# A helical minibinder on the helix and strands of a cupin protein

The starting design is an 83-residue minibinder with four helices. It sits against a cupin type-2 domain-containing protein from Pseudomonadota, touching both a helix near the target's N-terminus and a patch of its strands.

Target sequence: MHRKRDLGRLRAVCAVVASTTCLGAWAQMPASAPTASPPPLTPQIIDMGAMTATDIGPVMPDMGTLRTKGLVATASGTVGIQVGTVVKHTHAYSDEIQYVMSGTATVWLDHGPREVHAGDLIVIPRGTVHGTLVTSTDFKAMAIKLPPQRAGDTQKVP

Starting design: MAELTPSERERRKIIVDFLFGFDPINLYKEMKEEGMSTEDAMDVIQILTGAKNSVEAGRATLASLERDMNEVARLLRKNGIPV

The predicted pose of the binder on its target:
């Protein structure tokens, strides 16, 4: 049986709240210098498919429900794992490439939404507005940043 | 922070209980089934998730939560969903 439980509850909450207009405050992060160089790589095999949300880490503050973990770092770029929904943002410094490992999501890519599934490669040049709304509980993606991010690289979009 | 009146505490509780009880994947699906545009449905989820994050961080005020819920209401009405 399918019901609109969550939408019905949302409508009820909205009906209780009086309409009020207030100016919103946006938090901005300043750009800063690059971080120290990572150590040299060692040979290894990483089973990203087996990593759980706990293995990946806590939800990042103010980015949605995104959990992310850096797995490989070099002077030329980084490879990490991501799960969860992330708000619309840009990267001012790094290009990003994502590979969808499992599940489904609706991604915002530049000017509009696109649905993605396992096997899709998502190319996100620096300056491109993007975000991810997971539509399955098993959504998981590899994320590559070229070059590595530096402070201030991630900038949220209103 | 200024103390809330009993009425204000109840409104905050209603909002917070919803934020910690809803399933974002299911809500998105339900909004799309009602004919909401993908952009507006994504915006609703983003607002609600941000509101929940702000409560978890201890930054949310009743005013900020009500502002968020009013914007959600606007998006629902824009898409023909009565509020």
């Amino acid at each position: 049986m399918h019901r609109k439980r969550d939408l019905g509850r949302l409508r009820a909450v909205c009906a209780v709240v009086a309409s009020t207009t207030c100016l919103g405050a946006w938090a901005q992060m300043p750009a800063s210098a690059p971080t120290a160089s990572p150590p040299p790589l060692t040979p290894q095999i990483i089973d990203m498919g087996a990593m759980t949300a706990t293995d990946i880490g806590p939800v990042m503050p103010d980015m949605g429900t995104l959990r992310t973990k850096g797995l490989v770092a070099t002077a030329s770029g980084t490879v990490g794992i991501q799960v969860g929904t992330v708000v619309k943002h840009t990267h001012a410094y790094s290009d990003e490439i994502q590979y969808v490992m499992s599940g489904t999501a609706t991604v915002w890519l530049d000017h509009g939404p696109r649905e993605v599934h396992a096997g899709d490669l998502i190319v996100i040049p620096r300056g491109t507005v993007h975000g991810t709304l997971v539509t399955s509980t098993d959504f998981k993606a590899m994320a590559i940043k070229l070059p590595p991010q530096r402070a201030g690289d991630t900038q949220k979009v209103p | 922070m200024a103390e809330l009146t009993p009425s204000e505490r109840e409104r905050r509780k209603i909002i917070v209980d919803f934020l910690f009880g809803f399933d974002p994947i299911n809500l998105y699906k339900e909004m799309k089934e009602e004919g909401m545009s993908t952009e507006d449905a994504m915006d609703v989820i983003q607002i609600l998730t941000g509101a929940k994050n702000s409560v978890e961080a201890g930054r949310a005020t009743l005013a900020s939560l009500e502002r968020d819920m009013n914007e959600v209401a606007r998006l629902l009405r824009k898409n023909g969903i009565p509020v």

Binder helices 1, 2 and 4 gather around the target helix, covering its Leu7, Leu10, Val13 and Cys14. Binder helices 2 and 3 meet the strands around target Val87, Trp108 and Leu133.

Each candidate makes substitutions in the binder and is compared with the working design, the best one so far. All structures and outcomes here come from computational prediction, and none is measured in an experiment.

## Helices 2 and 3 and the strand patch

Q: Binder Glu34 touches target Leu7 and forms a salt bridge with Lys4, while binder Gln46 lies against target Val87 and hydrogen-bonds to the Lys88 backbone. What do p.Glu34Asp and p.Gln46Phe do?

A: The pair is expected to enhance affinity and enters the working design. Asp34 keeps the same partners. Phe46 gives up the hydrogen bond but spreads across target Thr85, Val87, Lys88, Gly131, Thr132 and Leu133. Burying the ring is a plausible explanation, although neither substitution is tested alone.

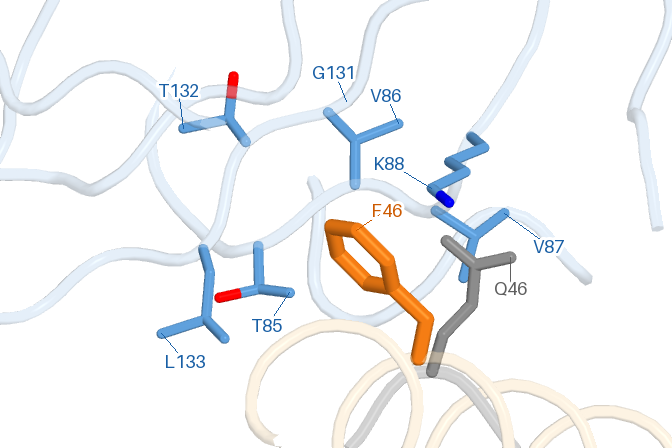
Binder p.Gln46Phe is shown near target Val87, Lys88 and Leu133, with the old side chain gray, the new one orange and target residues blue. Only one of the repeated predictions is pictured each time, with dashes for its possible hydrogen bonds; the text follows the consensus of the predictions, so the two can differ.

Q: Binder Glu33 grazes target Lys4, and binder Asn53 rests on target Asp62 and Gly64, hydrogen-bonding to the latter's backbone. What follows from p.Glu33Lys with p.Asn53Leu?

A: The modelled interface deteriorates sharply, and the pair is dropped. Neither new side chain can be placed reliably, so any explanation is tentative: leucine cannot make the side-chain hydrogen bond, and lysine may repel target Lys4.

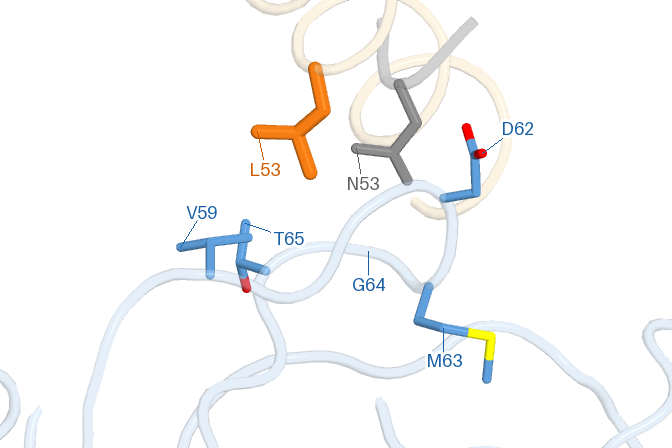
Binder p.Asn53Leu appears with target Asp62, Met63 and Gly64.

Q: Binder Gly50 has no consistent contact with the target. How does p.Gly50Ser fare?

A: It is predicted to be beneficial and is carried forward. Ser50 only brushes target Val87. Elsewhere, the binder's Asp23 backbone gains a hydrogen bond to target Asp6, while some contacts with target Lys4 and Arg5 lapse. Serine may steady helix 3 while adding little bulk, but the contacts do not settle the cause.

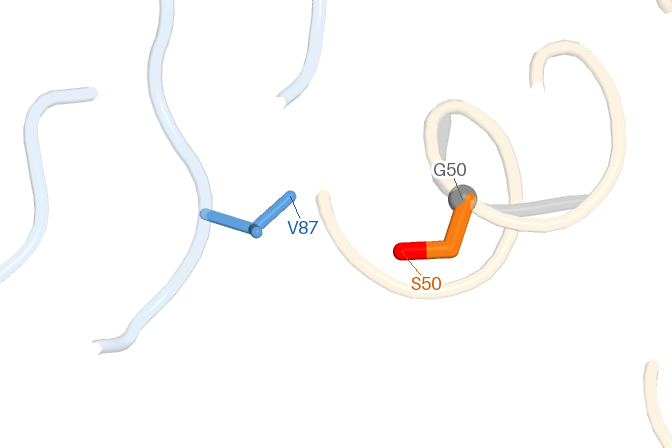
Binder p.Gly50Ser is drawn beside target Val87.

## Around the target's N-terminal helix

Q: Binder Glu30 touches target Leu7 and hydrogen-bonds to its backbone, close to the like charge of target Asp6. Binder Val83 contacts target Cys14. What happens with p.Glu30Phe and p.Val83Phe?

A: The candidate is predicted to be neutral and is not kept. Phe30 turns to target Arg3 and Lys4, and Phe83 covers target Arg11, Cys14 and Ala15. The added packing may simply offset the lost hydrogen bond and contacts at target Leu7.

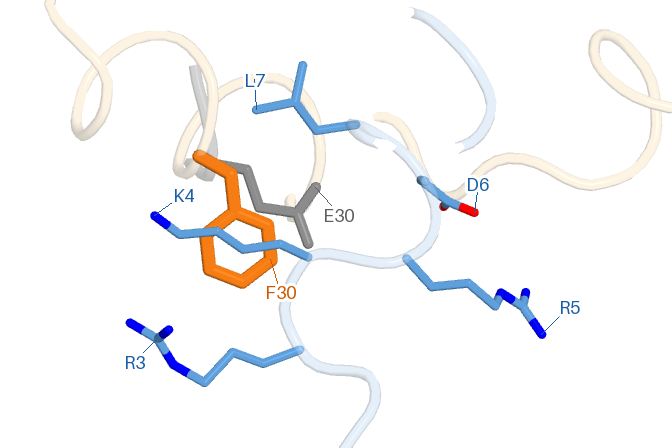
Binder p.Glu30Phe is shown with target Arg3 through Leu7.

Q: Binder Met69 meets target Val13 and Val17, and binder Val72 meets target Leu10 and Cys14. What is the effect of p.Met69Phe with p.Val72Ile?

A: Predicted affinity is about the same, so the working design stands. Phe69 additionally reaches target Leu10, and Ile72 keeps valine's partners. This hydrophobic face may already be adequately covered.

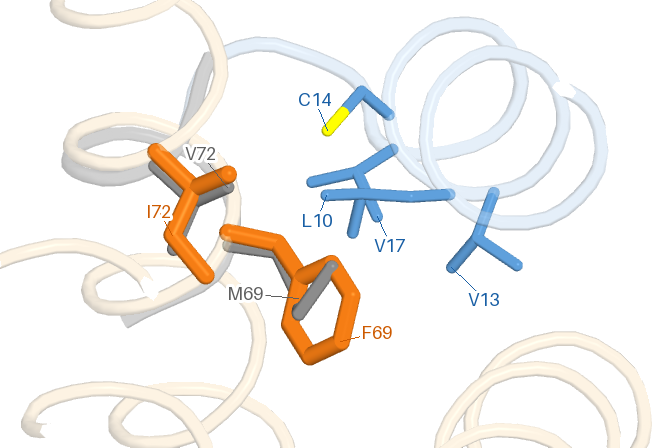
Binder p.Met69Phe and p.Val72Ile appear with target Leu10, Val13, Cys14 and Val17.

Q: Binder Arg11 leans on target Val16, and the backbone of binder Asp23 hydrogen-bonds to target Asp6. What about p.Arg11Ile plus p.Asp23Tyr?

A: Together they are expected to reduce affinity and are discarded. Ile11 only skims target Val16 and Val17, while Tyr23 preserves the backbone bond. Looser packing or a loop less suited to tyrosine could be responsible, and this candidate cannot separate the two.

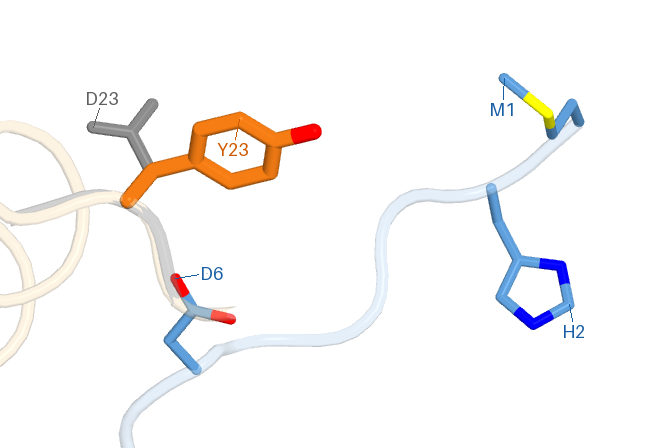
Binder p.Asp23Tyr is drawn near target Met1, His2 and Asp6.

## Helix 3 and the binder's edges

Q: Binder Ser50 sits lightly against target Val87. What does p.Ser50Phe do?

A: It is predicted to be deleterious, so serine stays. Phe50 reaches target Trp26, Asp62 and Lys156, and binder Glu30 loses its packing against target Leu7. A bulky nonpolar ring probably suits these partly charged surroundings less well than a small polar group, despite touching more of the target.

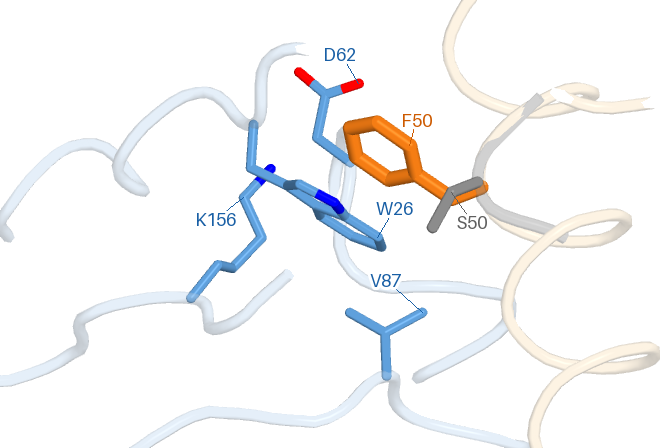
Binder p.Ser50Phe is shown among target Trp26, Asp62, Val87 and Lys156.

Q: Binder Met1 makes no lasting contact with the target. Does p.Met1Gly matter?

A: The modelled interface is essentially unchanged, and methionine remains. Gly1 finds no regular partner either, as one might expect of a chain end outside the interface.

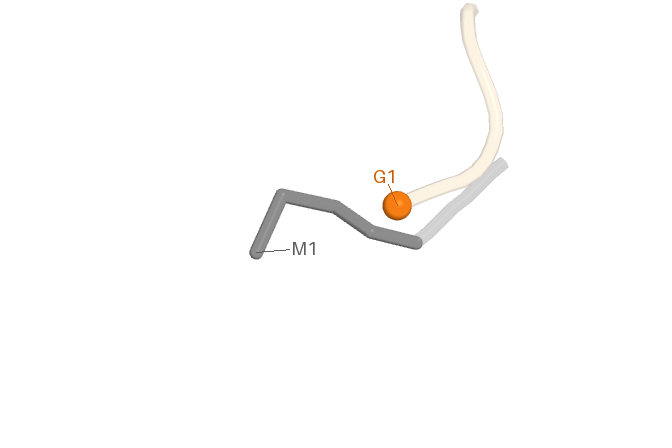
Binder p.Met1Gly is shown with no target residue near enough to draw.

Q: Binder Thr49 lies against target Gly64, and binder Asn70 lightly touches target Val17 through Thr20. How do p.Thr49Val and p.Asn70Gln fare?

A: The modelled interface improves, and both join the working design. Each keeps its predecessor's contacts. Among shifts elsewhere, binder Asn53 gains a hydrogen bond to the target Met63 backbone, and binder Glu30 regains one to the target Arg5 backbone. Replacing threonine's hydroxyl with a methyl may help the target loop settle, but the credit belongs to the pair.

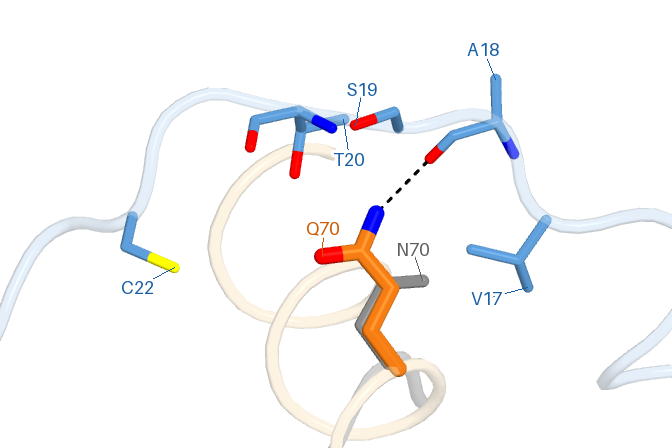
Binder p.Asn70Gln appears with target Val17 through Thr20 and Cys22.

## Helices 1 and 4 along the rim

Q: Binder Ala2 has no stable target partner, and binder Arg11 contacts target Val16. What comes of p.Ala2Pro with p.Arg11Glu?

A: The pair is predicted to be neutral and is left behind. Pro2 remains unengaged, while Glu11 hydrogen-bonds to the target Ala18 backbone. That bond may compensate for the packing arginine supplies.

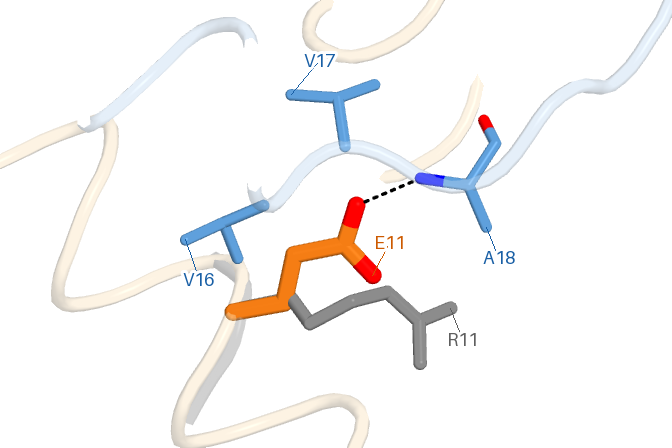
Binder p.Arg11Glu is drawn with target Val16, Val17 and Ala18.

Q: Binder Glu66 rests against target Val17 and Thr20. What does p.Glu66Val change?

A: Expected affinity hardly moves, and glutamate stays. Val66 touches only target Val17, and binder Arg67 loses its hydrogen bond to the target Leu23 backbone. The negative charge at position 66 seems dispensable, yet valine offers no evident advantage.

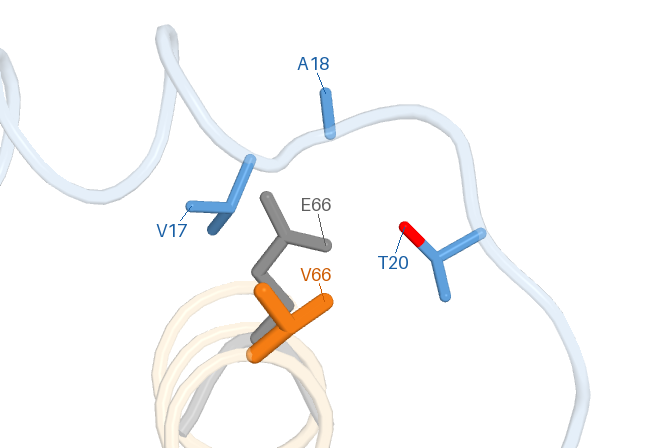
Binder p.Glu66Val is shown beside target Val17, Ala18 and Thr20.

Q: Binder Gly21 is in marginal contact with target Asp6 and Arg9. What if p.Gly21Thr accompanies p.Glu66Val?

A: The modelled interface holds level, so neither is adopted. Thr21 hydrogen-bonds to target Arg9, and Val66 meets target Val17, Thr20 and Cys22. The new bond may do little more than replace bonds to water.

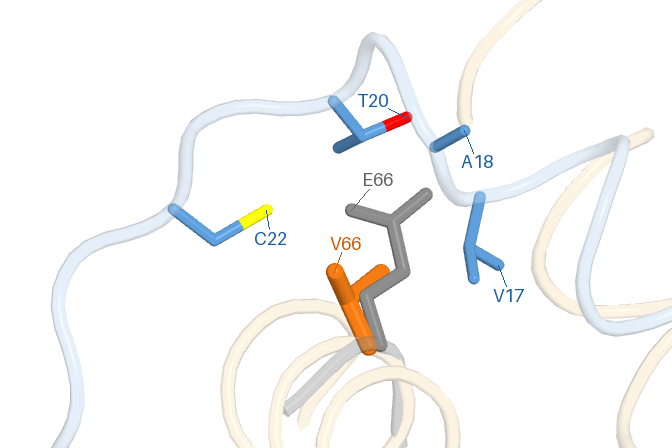
Binder p.Glu66Val appears with target Val17, Ala18, Thr20 and Cys22.

## The strand face and the target helix

Q: Binder Tyr28 hydrogen-bonds to target Thr106 and covers Leu133 and Thr135, while binder Phe46 spans the strands around target Val87 and Leu133. What results from p.Tyr28Ser and p.Phe46Trp?

A: They are expected to reduce affinity greatly and are rejected. Ser28 retains only target Leu133. Trp46 hydrogen-bonds to the target Val86 backbone and reaches Trp108, but loses Thr85, Thr132 and Leu133. Removing one ring and enlarging the other probably spoils the fit, though either substitution could dominate.

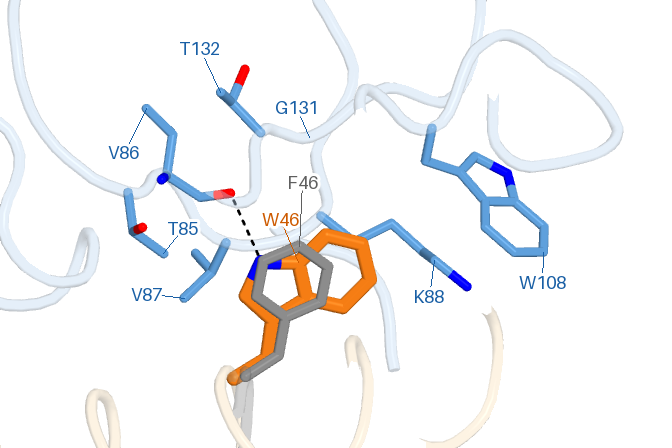
Binder p.Phe46Trp is drawn among target Val86, Val87, Lys88, Trp108 and Gly131.

Q: Binder Arg11 contacts target Val16, and binder Glu66 contacts target Val17 and Thr20. How do p.Arg11Glu and p.Glu66Val behave together?

A: The combination is predicted to be neutral and is not retained. Glu11 now just grazes target Val16 and Val17, and Val66 touches Val17. Binder Asp34 also loses its salt bridge to target Lys4. Both substituted positions appear fairly tolerant.

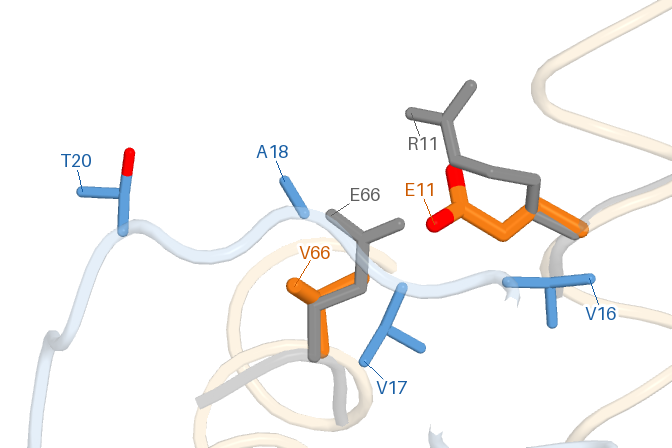
Binder p.Arg11Glu and p.Glu66Val are shown with target Val16, Val17, Ala18 and Thr20.

Q: Binder Gly21 skims target Asp6 and Arg9, and binder Met69 lies on target Val13 and Val17. What does pairing p.Gly21Thr with p.Met69Phe do?

A: Predicted affinity stays about level, and the working design is unchanged. Thr21 again bonds to target Arg9, while Phe69 meets target Leu10 and Val13. These contacts seem to add little overall, consistent with the earlier candidates carrying either substitution.

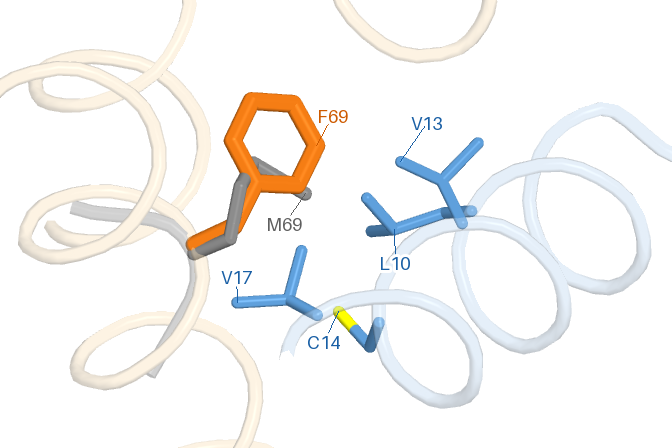
Binder p.Met69Phe appears with target Leu10, Val13, Cys14 and Val17.

## The whole interface

The best design carries p.Glu34Asp, p.Gln46Phe, p.Thr49Val, p.Gly50Ser and p.Asn70Gln. Its interface is modelled with confidence and is predicted to be far better than the starting one.

Final design: MAELTPSERERRKIIVDFLFGFDPINLYKEMKEDGMSTEDAMDVIFILVSAKNSVEAGRATLASLERDMQEVARLLRKNGIPV

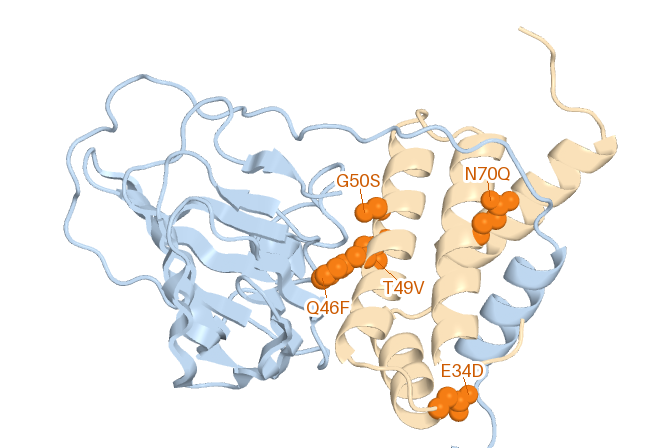
The final complex shows the target in pale blue and the binder in pale orange, with side chains that differ from the start as orange spheres.

On the target's strands, the predictions favor binder Tyr28 and Phe46, aromatic residues that share target Leu133 with binder Met42 and Ile45. Along helix 3, they favor a small residue at position 50, with serine ahead of both glycine and phenylalanine. Binder Val49 is favored in combination with Gln70, and binder Asn53 supplies hydrogen bonds to the target loop's backbone.

Around the target helix, the favored model uses hydrophobic binder residues, including Phe18, Leu27, Met69, Val72 and Leu76, though most are never varied. The acidic binder residues Glu30 and Asp34 engage the start of that helix and target Lys4. Larger side chains at binder positions 69 and 72 bring no predicted gain, nor does valine at 66.

The predictions argue against phenylalanine at binder position 50, and against the pairs p.Arg11Ile with p.Asp23Tyr, p.Glu33Lys with p.Asn53Leu, and p.Tyr28Ser with p.Phe46Trp. The last two are the most costly, which suggests preserving the aromatic fit on the strands and the polar contact with the neighbouring loop before adding contacts at the rim.